# Reading the interface of a minibinder against a DUF3872 protein

The target is a DUF3872 domain-containing protein from *Sphingobacterium*.

Target sequence: MKCPFNKINVSWFLGILLFLISSCKKDAIVYNEIDAFADTQNKVVLDRGQYILSFVLAPYSYSKVEVYVHEDLAVMYKQTGGKVYDAVSQSNSRYGVFFSPLEKNKKFYYQLIVYDSNGNTARSAIFNFTTQP

Starting binder sequence: SRFLRRLYRFFRRLFRRIRRRNMRIIRRIRREYERALDEYNRQQNQGASAAANRRYQRISIRLQREAQRLYQEIDQNDQILRVLQEMIDAQ

Modelled complex:
């Protein structure tokens, strides 16, 4: 029995291809990284069973500061599927994150994310740390 | 149509080849990233600070941009391959 798609022709297929190819040229995320992240001094320590990330940002007015975390570098590159933590402002442009429990003896990747009041975002380099056995 | 089936199979082979090439490039980027990150970590353990951080930021951002572009191409490539398979099956 012939499929009802027998009349779907090269024109329809080419239209889908052109649409998909055109979508390839649009990036949703732009990195404006250097000004905020010049010297982050980021460090992860284990304190009383909890991993704590601390870092410093350039002294701009941020509307939100987040940390994006995952064990898979591909998830970090795709910027979806990882866990997002809100960073807590401490003092002197210093921020902290208390990670939820992490699997032992495992490498994790993290990335700092800042937002301004205009909706612009910037992301840091991807860093890593390895949890204790 | 035999012609359409051959046409769809030709494009399927083409997009499969592109997908494989892009995956090879991503694996190279991952290796380069891990080397750069290992060097950054080593320098930080030795007390290096702002200069090492700036250098690593530039490398990491470049690699992230390249990888993200390639993953977006692969995702769209996979959508195209799904459509091509449906068209082939319909012939």
């Amino acid at each position: 029995m012939k499929c009802p798609f027998n009349k779907i022709n090269v024109s329809w297929f080419l239209g889908i291809l052109l649409f998909l190819i055109s979508s390839c040229k649009k990036d949703a995320i732009v990195y404006n990284e250097i000004d905020a992240f010049a010297d982050t001094q980021n460090k992860v320590v284990l304190d009383r069973g909890q991993y704590i990330l601390s870092f410093v940002l350039a002294p701009y007015s941020y509307s939100k500061v987040e940390v994006y975390v995952h064990e898979d570098l591909a998830v970090m590159y795709k910027q979806t599927g990882g866990k997002v933590y809100d960073a807590v402002s401490q003092s002197n442009s210093r921020y902290g994150v208390f990670f939820s429990p992490l699997e032992k003896n495992k490498k994790f990747y993290y990335q700092l994310i800042v937002y301004d009041s205009n909706g612009n975002t910037a992301r840091s380099a991807i860093f890593n740390f390895t949890t204790q056995p | 149509s035999r012609f359409l089936r051959r046409l769809y199979r030709f494009f399927r082979r083409l997009f499969r080849r592109i997908r494989r090439r892009n995956m090879r490039i991503i694996r190279r980027i991952r290796r380069e990233y891990e080397r750069a990150l290992d060097e950054y970590n080593r320098q930080q353990n030795q007390g290096a600070s702002a200069a090492a951080n700036r250098r690593y930021q530039r490398i990491s951002i470049r690699l992230q941009r390249e990888a993200q572009r390639l993953y977006q191409e692969i995702d769209q490539n996979d959508q195209i391959l799904r459509v091509l398979q449906e068209m082939i099956d319909a012939q």

The site on the target spans strands bearing Tyr109, Gln111 and Phe127, a helix bearing Leu73 and Tyr77, and loops that include Tyr31 and Ile126. The binder has 91 residues and meets this surface with two helices. None of these binders has been made or tested; all structures and binding effects are predictions.

Each design is built from the running best, initially the starting binder, and compared with it. Mutations always refer to the binder.

## 1. Phe15→Arg + Ile61→Ser + Arg65→Gly

With these mutations, the binder is predicted to bind about as tightly as the running best, which stays in place. Position 15, in helix 1, loses its hydrophobic contact with target Leu17. In helix 2, Ser61 still touches target Tyr31, but Gly65 gives up both the packing and the backbone hydrogen bond that arginine makes there. Binder Gln64 gains a bond to the target Met76 backbone, which may offset the losses.

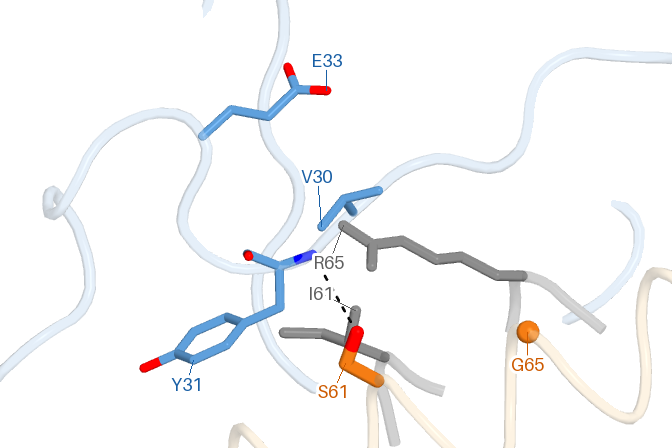
Ile61→Ser and Arg65→Gly near target Val30, Tyr31 and Glu33, with old side chains gray, new ones orange and target residues blue. Only one of the repeated predictions is pictured each time, with dashes for its possible hydrogen bonds; a bond that most other predictions lack is treated as absent in the text.

## 2. Arg30→His + Tyr40→Trp

Following this pair of mutations, computed binding is essentially unaltered, and neither is kept. Both helix 1 positions retain their partners: His30 lies against target Leu73, and Trp40 against target Phe127. Tryptophan, like tyrosine, offers a flat aromatic face, which plausibly lets it fill the same role.

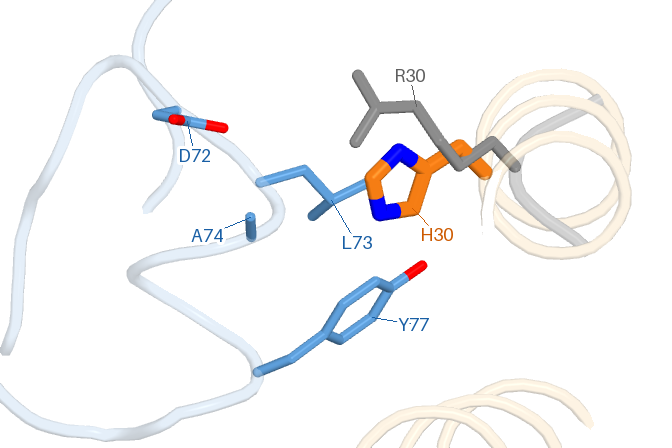
Arg30→His beside target Asp72, Leu73, Ala74 and Tyr77.

## 3. Leu37→Pro

The Leu37→Pro variant roughly keeps its predicted affinity and is not carried forward. Leucine, in helix 1, nestles among target Tyr109, Phe127 and Asn128, whereas proline only grazes the last. The hydrogen bond to target Asn128 passes from binder Asn41 to Tyr33. Proline usually strains a helix, and the contacts do not fully explain its tolerance here.

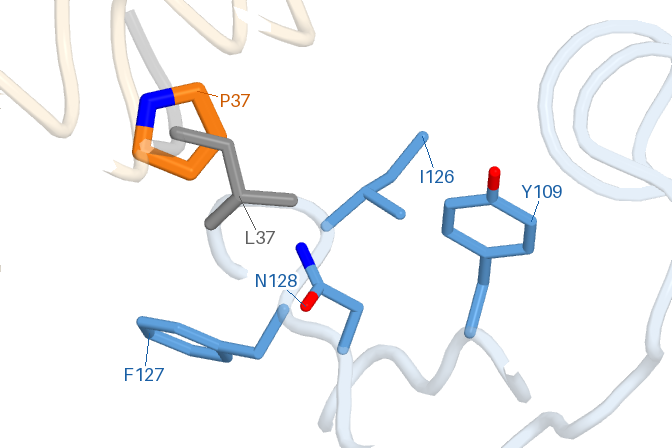
Leu37→Pro facing target Tyr109, Phe127 and Asn128.

## 4. Gln76→Ala

Gln76→Ala is expected to leave the binder about as able to bind, so the running best stands. Shortening this helix 2 side chain removes its contact with target Cys24 and changes no others, suggesting that this contact contributes little.

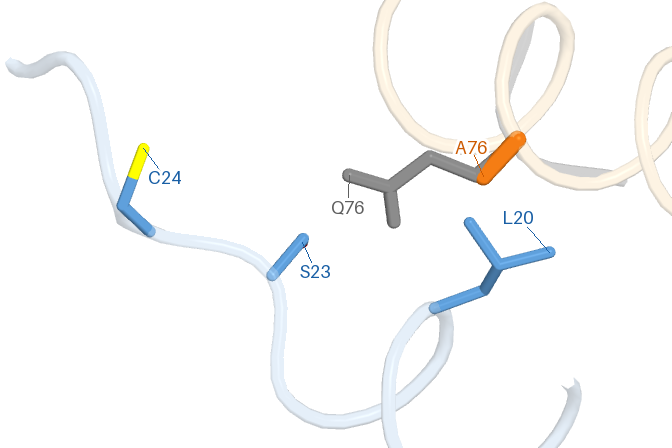
Gln76→Ala near target Leu20, Ser23 and Cys24.

## 5. Ile80→Tyr

After Ile80→Tyr, the binder is predicted to hold the target about as tightly as before, and the mutation is set aside. Late in helix 2, isoleucine meets target Leu17, while tyrosine reaches target Ile21 instead. One hydrophobic partner replaces another, and the loss of contacts from binder Leu7 and Met87 carries no evident cost.

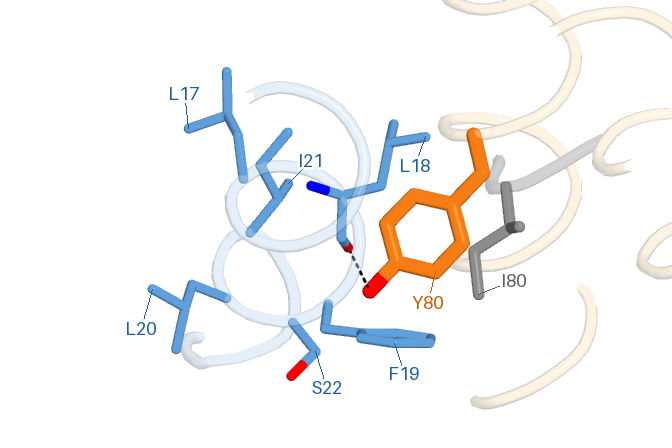
Ile80→Tyr alongside the target stretch from Leu17 to Ser22.

## 6. Tyr40→Leu + Gln64→Trp + Arg65→Met

Following these mutations, modelled binding is greatly reduced, and all three are dropped. Gln64, in helix 2, hydrogen-bonds to target Tyr31 and Gln111. Tryptophan spreads over target Ile29, Tyr77, Gln79, Arg123 and Ile126 but makes neither bond. Meanwhile, Leu40 scarcely reaches target Phe127, and Met65 lets go of target Tyr31. Bulk seems a poor substitute for polar and aromatic pairing, although no single mutation can be blamed.

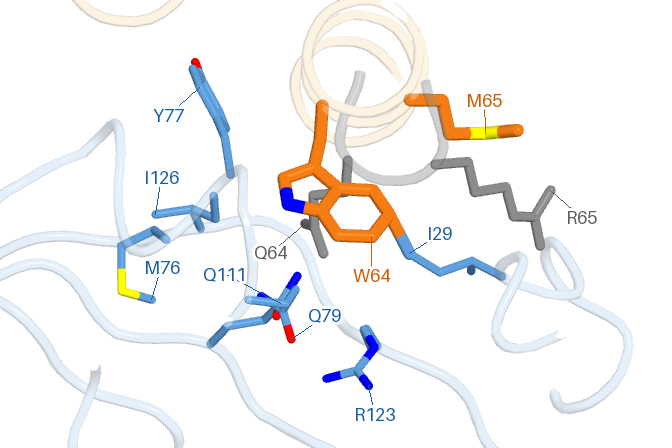
Gln64→Trp and Arg65→Met with target Ile29, Tyr77, Gln111, Arg123 and Ile126.

## 7. Arg58→Lys + Gln79→Ile

This variant gains predicted affinity and becomes the running best. Both positions lie on helix 2 at the margin of the interface: Arg58 brushes target Ile34, binder Gln79 brushes target Leu20, and neither replacement makes a lasting contact. Elsewhere, binder Asn53 gains a hydrogen bond to target Thr40, while the start of helix 1 loses contacts. These shifts offer no clear explanation for the gain.

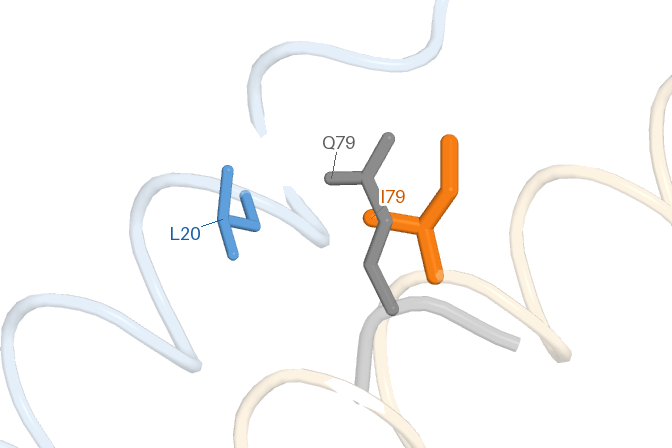
Gln79→Ile near target Leu20.

## 8. Ser60→Ala + Gln64→Val + Gln76→Met

These helix 2 mutations are expected to leave the binder less able to bind, and they are not kept. Ala60 still touches target Ala125 but lacks the hydroxyl that bonds to the target Ile126 backbone. Val64 stays against target Tyr77 and Ile126 but cannot bond to target Gln111. Met76 trades a faint contact with target Cys24 for packing against Leu20. The missing hydrogen bonds are a likely cause, though their effects are not separated.

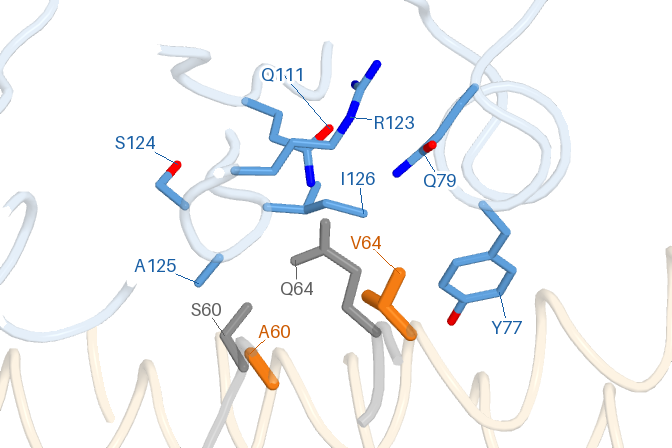
Gln64→Val and Ser60→Ala opposite target Tyr77, Gln111, Ala125 and Ile126.

## 9. Tyr40→Phe + Ser60→Thr

With this pair, the binder is predicted to bind less tightly, so design 7 remains the running best. Phe40 preserves the aromatic contact with target Phe127. Thr60 loses the bond to the target Ile126 backbone and only skims target Ala125. Binder Gln64 takes up that backbone in place of target Gln111, and binder Gln57 loses its bond to target Ala125. Threonine's extra methyl group may upset a closely fitted network, but a cost from Phe40 cannot be excluded.

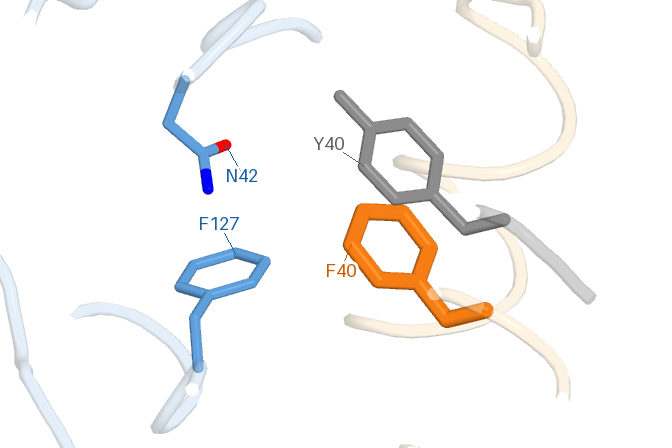
Tyr40→Phe beside target Asn42 and Phe127.

## 10. Arg30→Ser + Gln68→His + Ile79→Gln

Following these mutations, computed binding is enhanced, giving a new running best. Position 30 exchanges packing against target Leu73 for a hydrogen bond to target Tyr77. In helix 2, Gln68 bonds to target Gln79, whereas His68 rests against that residue and bonds to the target Tyr77 backbone. Binder position 79 returns to glutamine, lightly touching target Leu20. Polar contacts to target Tyr77 from both helices may underlie the gain, but the credit belongs to the set.

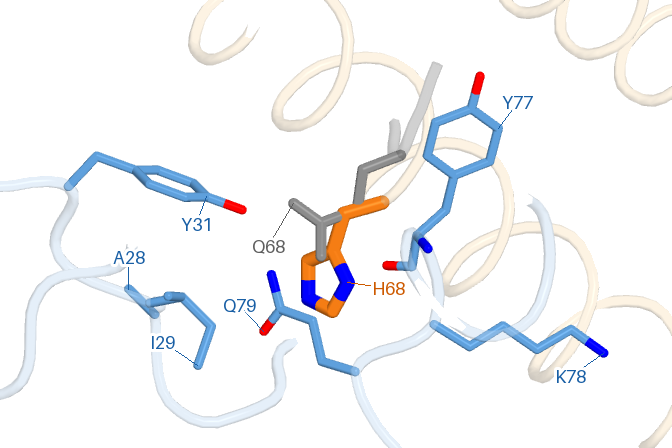
Gln68→His near target Tyr77, Lys78 and Gln79.

## 11. Tyr33→His

The Tyr33→His variant gains predicted affinity and is carried forward. Either ring, projecting from helix 1, lies against target Tyr77 and Ile126. Tyrosine hydrogen-bonds to the target Ile126 backbone, while histidine bonds to target Tyr77, taking over from binder Ser30. Binder Ile61 and Gln64 also gain contacts with target Ser124 and Tyr77, respectively. The smaller ring may let helix 2 settle more snugly, and here the gain traces to one mutation.

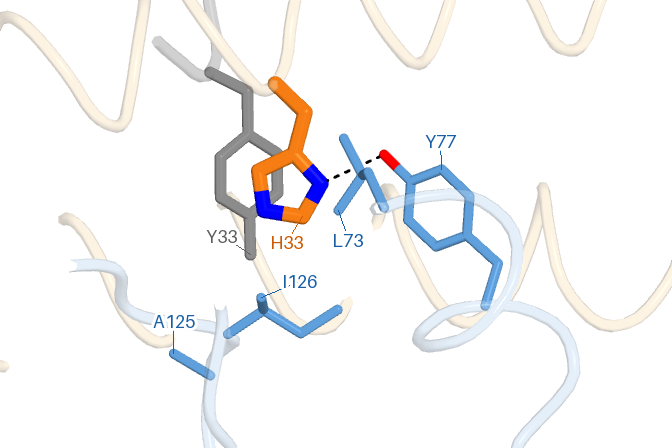
Tyr33→His among target Leu73, Tyr77, Ala125 and Ile126.

## 12. Glu34→Tyr + Ala50→His

These mutations are expected to leave the binder about as able to bind, and neither is adopted. Glu34, in helix 1, forms a salt bridge with target Lys107 and a hydrogen bond with target Tyr109. Tyrosine loses both but still leans on target Leu73 and Tyr109. In helix 2, His50 touches target Asp39 as alanine does. The lost polar contacts may be worth little, as is common when water competes for them.

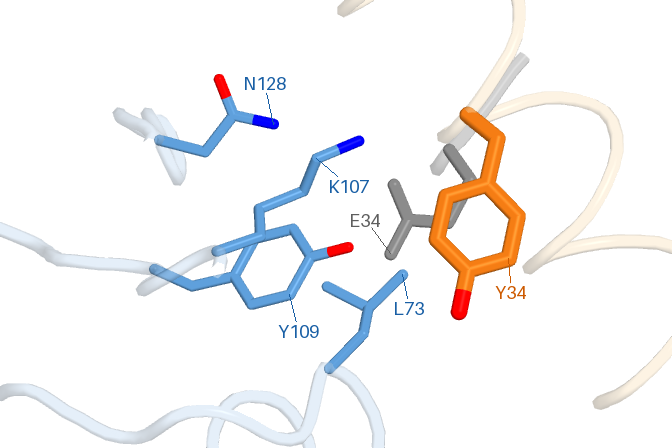
Glu34→Tyr facing target Leu73, Lys107 and Tyr109.

## 13. Phe10→Arg + Leu37→Met

With these helix 1 mutations, the binder is predicted to bind about as tightly as the running best, which is retained. Neither residue at position 10 engages the target consistently. Flexible Met37 keeps leucine's contacts with target Tyr109 and Asn128 and trades target Phe127 for Leu73 and Ile126. Together with the proline variant, this suggests that position 37 is permissive.

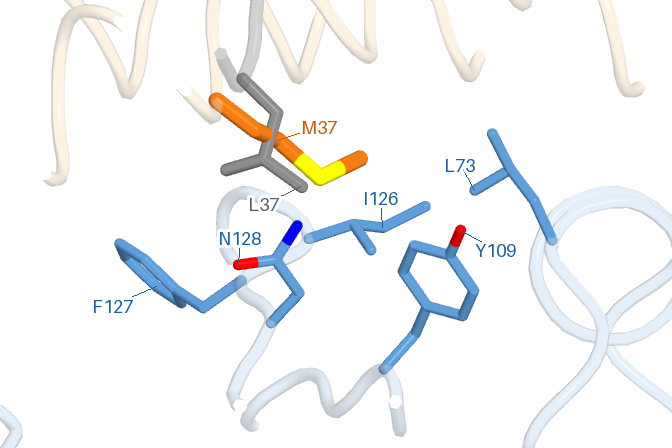
Leu37→Met among target Leu73, Tyr109, Ile126, Phe127 and Asn128.

## 14. Glu34→Arg

Following Glu34→Arg, modelled binding is essentially unaltered, and the mutation is not kept. Reversing the charge removes the salt bridge to target Lys107 and the bond to target Tyr109, leaving only glancing contact with target Leu73 and Tyr109. This single mutation strengthens the inference that the salt bridge is dispensable.

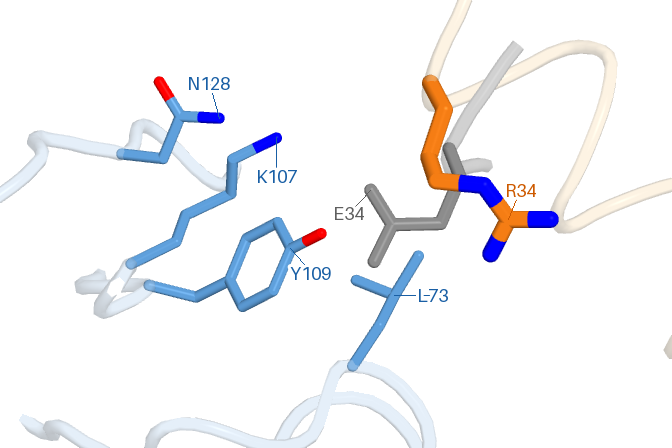
Glu34→Arg near target Leu73, Lys107 and Tyr109.

## 15. Phe15→Met

The Phe15→Met variant keeps about the same predicted affinity, and the running best is unchanged. In this background, neither phenylalanine nor methionine holds a stable contact with the target, so a hydrophobic swap early in helix 1 probably has little to act on.

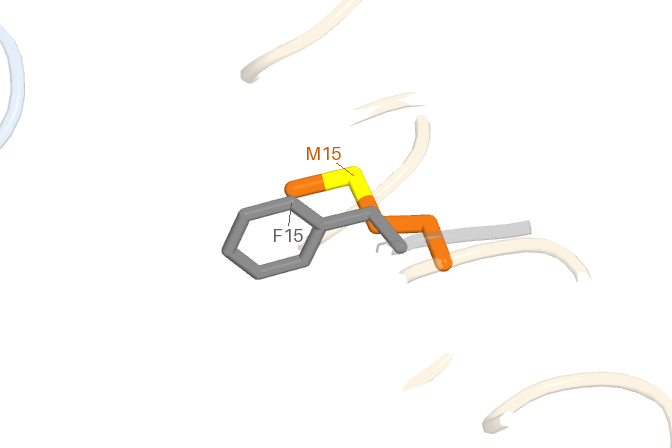
Phe15→Met, with the old binder laid onto the new pose and no target residue close enough to draw.

## 16. Phe11→Val + Gln57→Thr

This pair is expected to leave the binder about as able to bind, and it is not carried forward. Position 11, in helix 1, has no persistent partner before or after. In helix 2, Gln57 hydrogen-bonds to target Thr40 and the backbones of target Phe37 and Ala125, whereas the shorter threonine merely rests against Ala125. The contacts do not explain why losing these bonds costs so little.

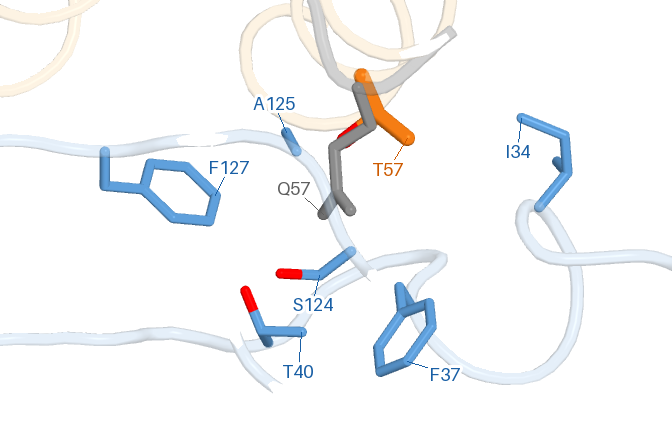
Gln57→Thr near target Phe37, Thr40, Ala125 and Phe127.

## What this target wants from a binder

The overall best is design 11, predicted to bind far better than the start, with a confidently modelled interface. It carries Arg30→Ser + Tyr33→His + Arg58→Lys + Gln68→His.

Final binder sequence: SRFLRRLYRFFRRLFRRIRRRNMRIIRRISREHERALDEYNRQQNQGASAAANRRYQKISIRLQREAHRLYQEIDQNDQILRVLQEMIDAQ

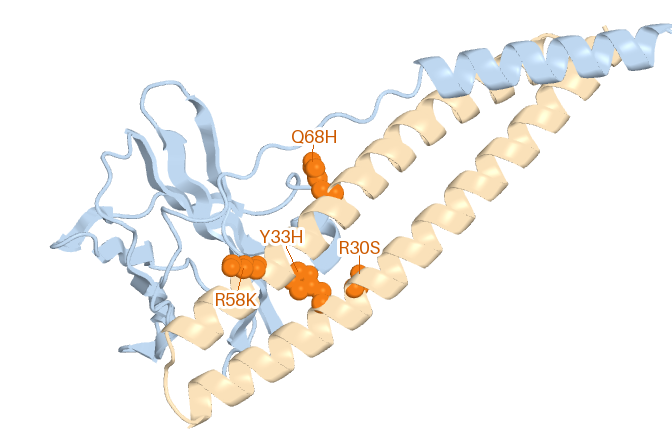
The whole final complex, with the target pale blue, the binder pale orange and side chains that differ from the start as orange spheres.

The predictions favor a binder that engages target Tyr77 and the target stretch from Ala125 to Phe127 with both helices. Around target Tyr77, they favor compact rings that can hydrogen-bond. Binder His33 has the most direct support, while His68 is supported as part of a group. Binder Tyr56 and Tyr71 add aromatic packing but are never varied.

The predictions also favor keeping a small hydroxyl at binder position 60 and a glutamine at 64, which bond to the target Ile126 backbone and target Gln111, respectively. Every design that alters either loses predicted affinity, though always alongside other mutations. At binder position 40, an aromatic ring maintains contact with target Phe127.

The changes to avoid, on this evidence, are hydrophobic replacements for binder Gln64, alanine or threonine at 60, and possibly leucine at 40. Binder positions 15, 34, 37, 57, 76 and 80 each accept substitution with little predicted effect, so a contact seen in a model is not necessarily one the binder depends on.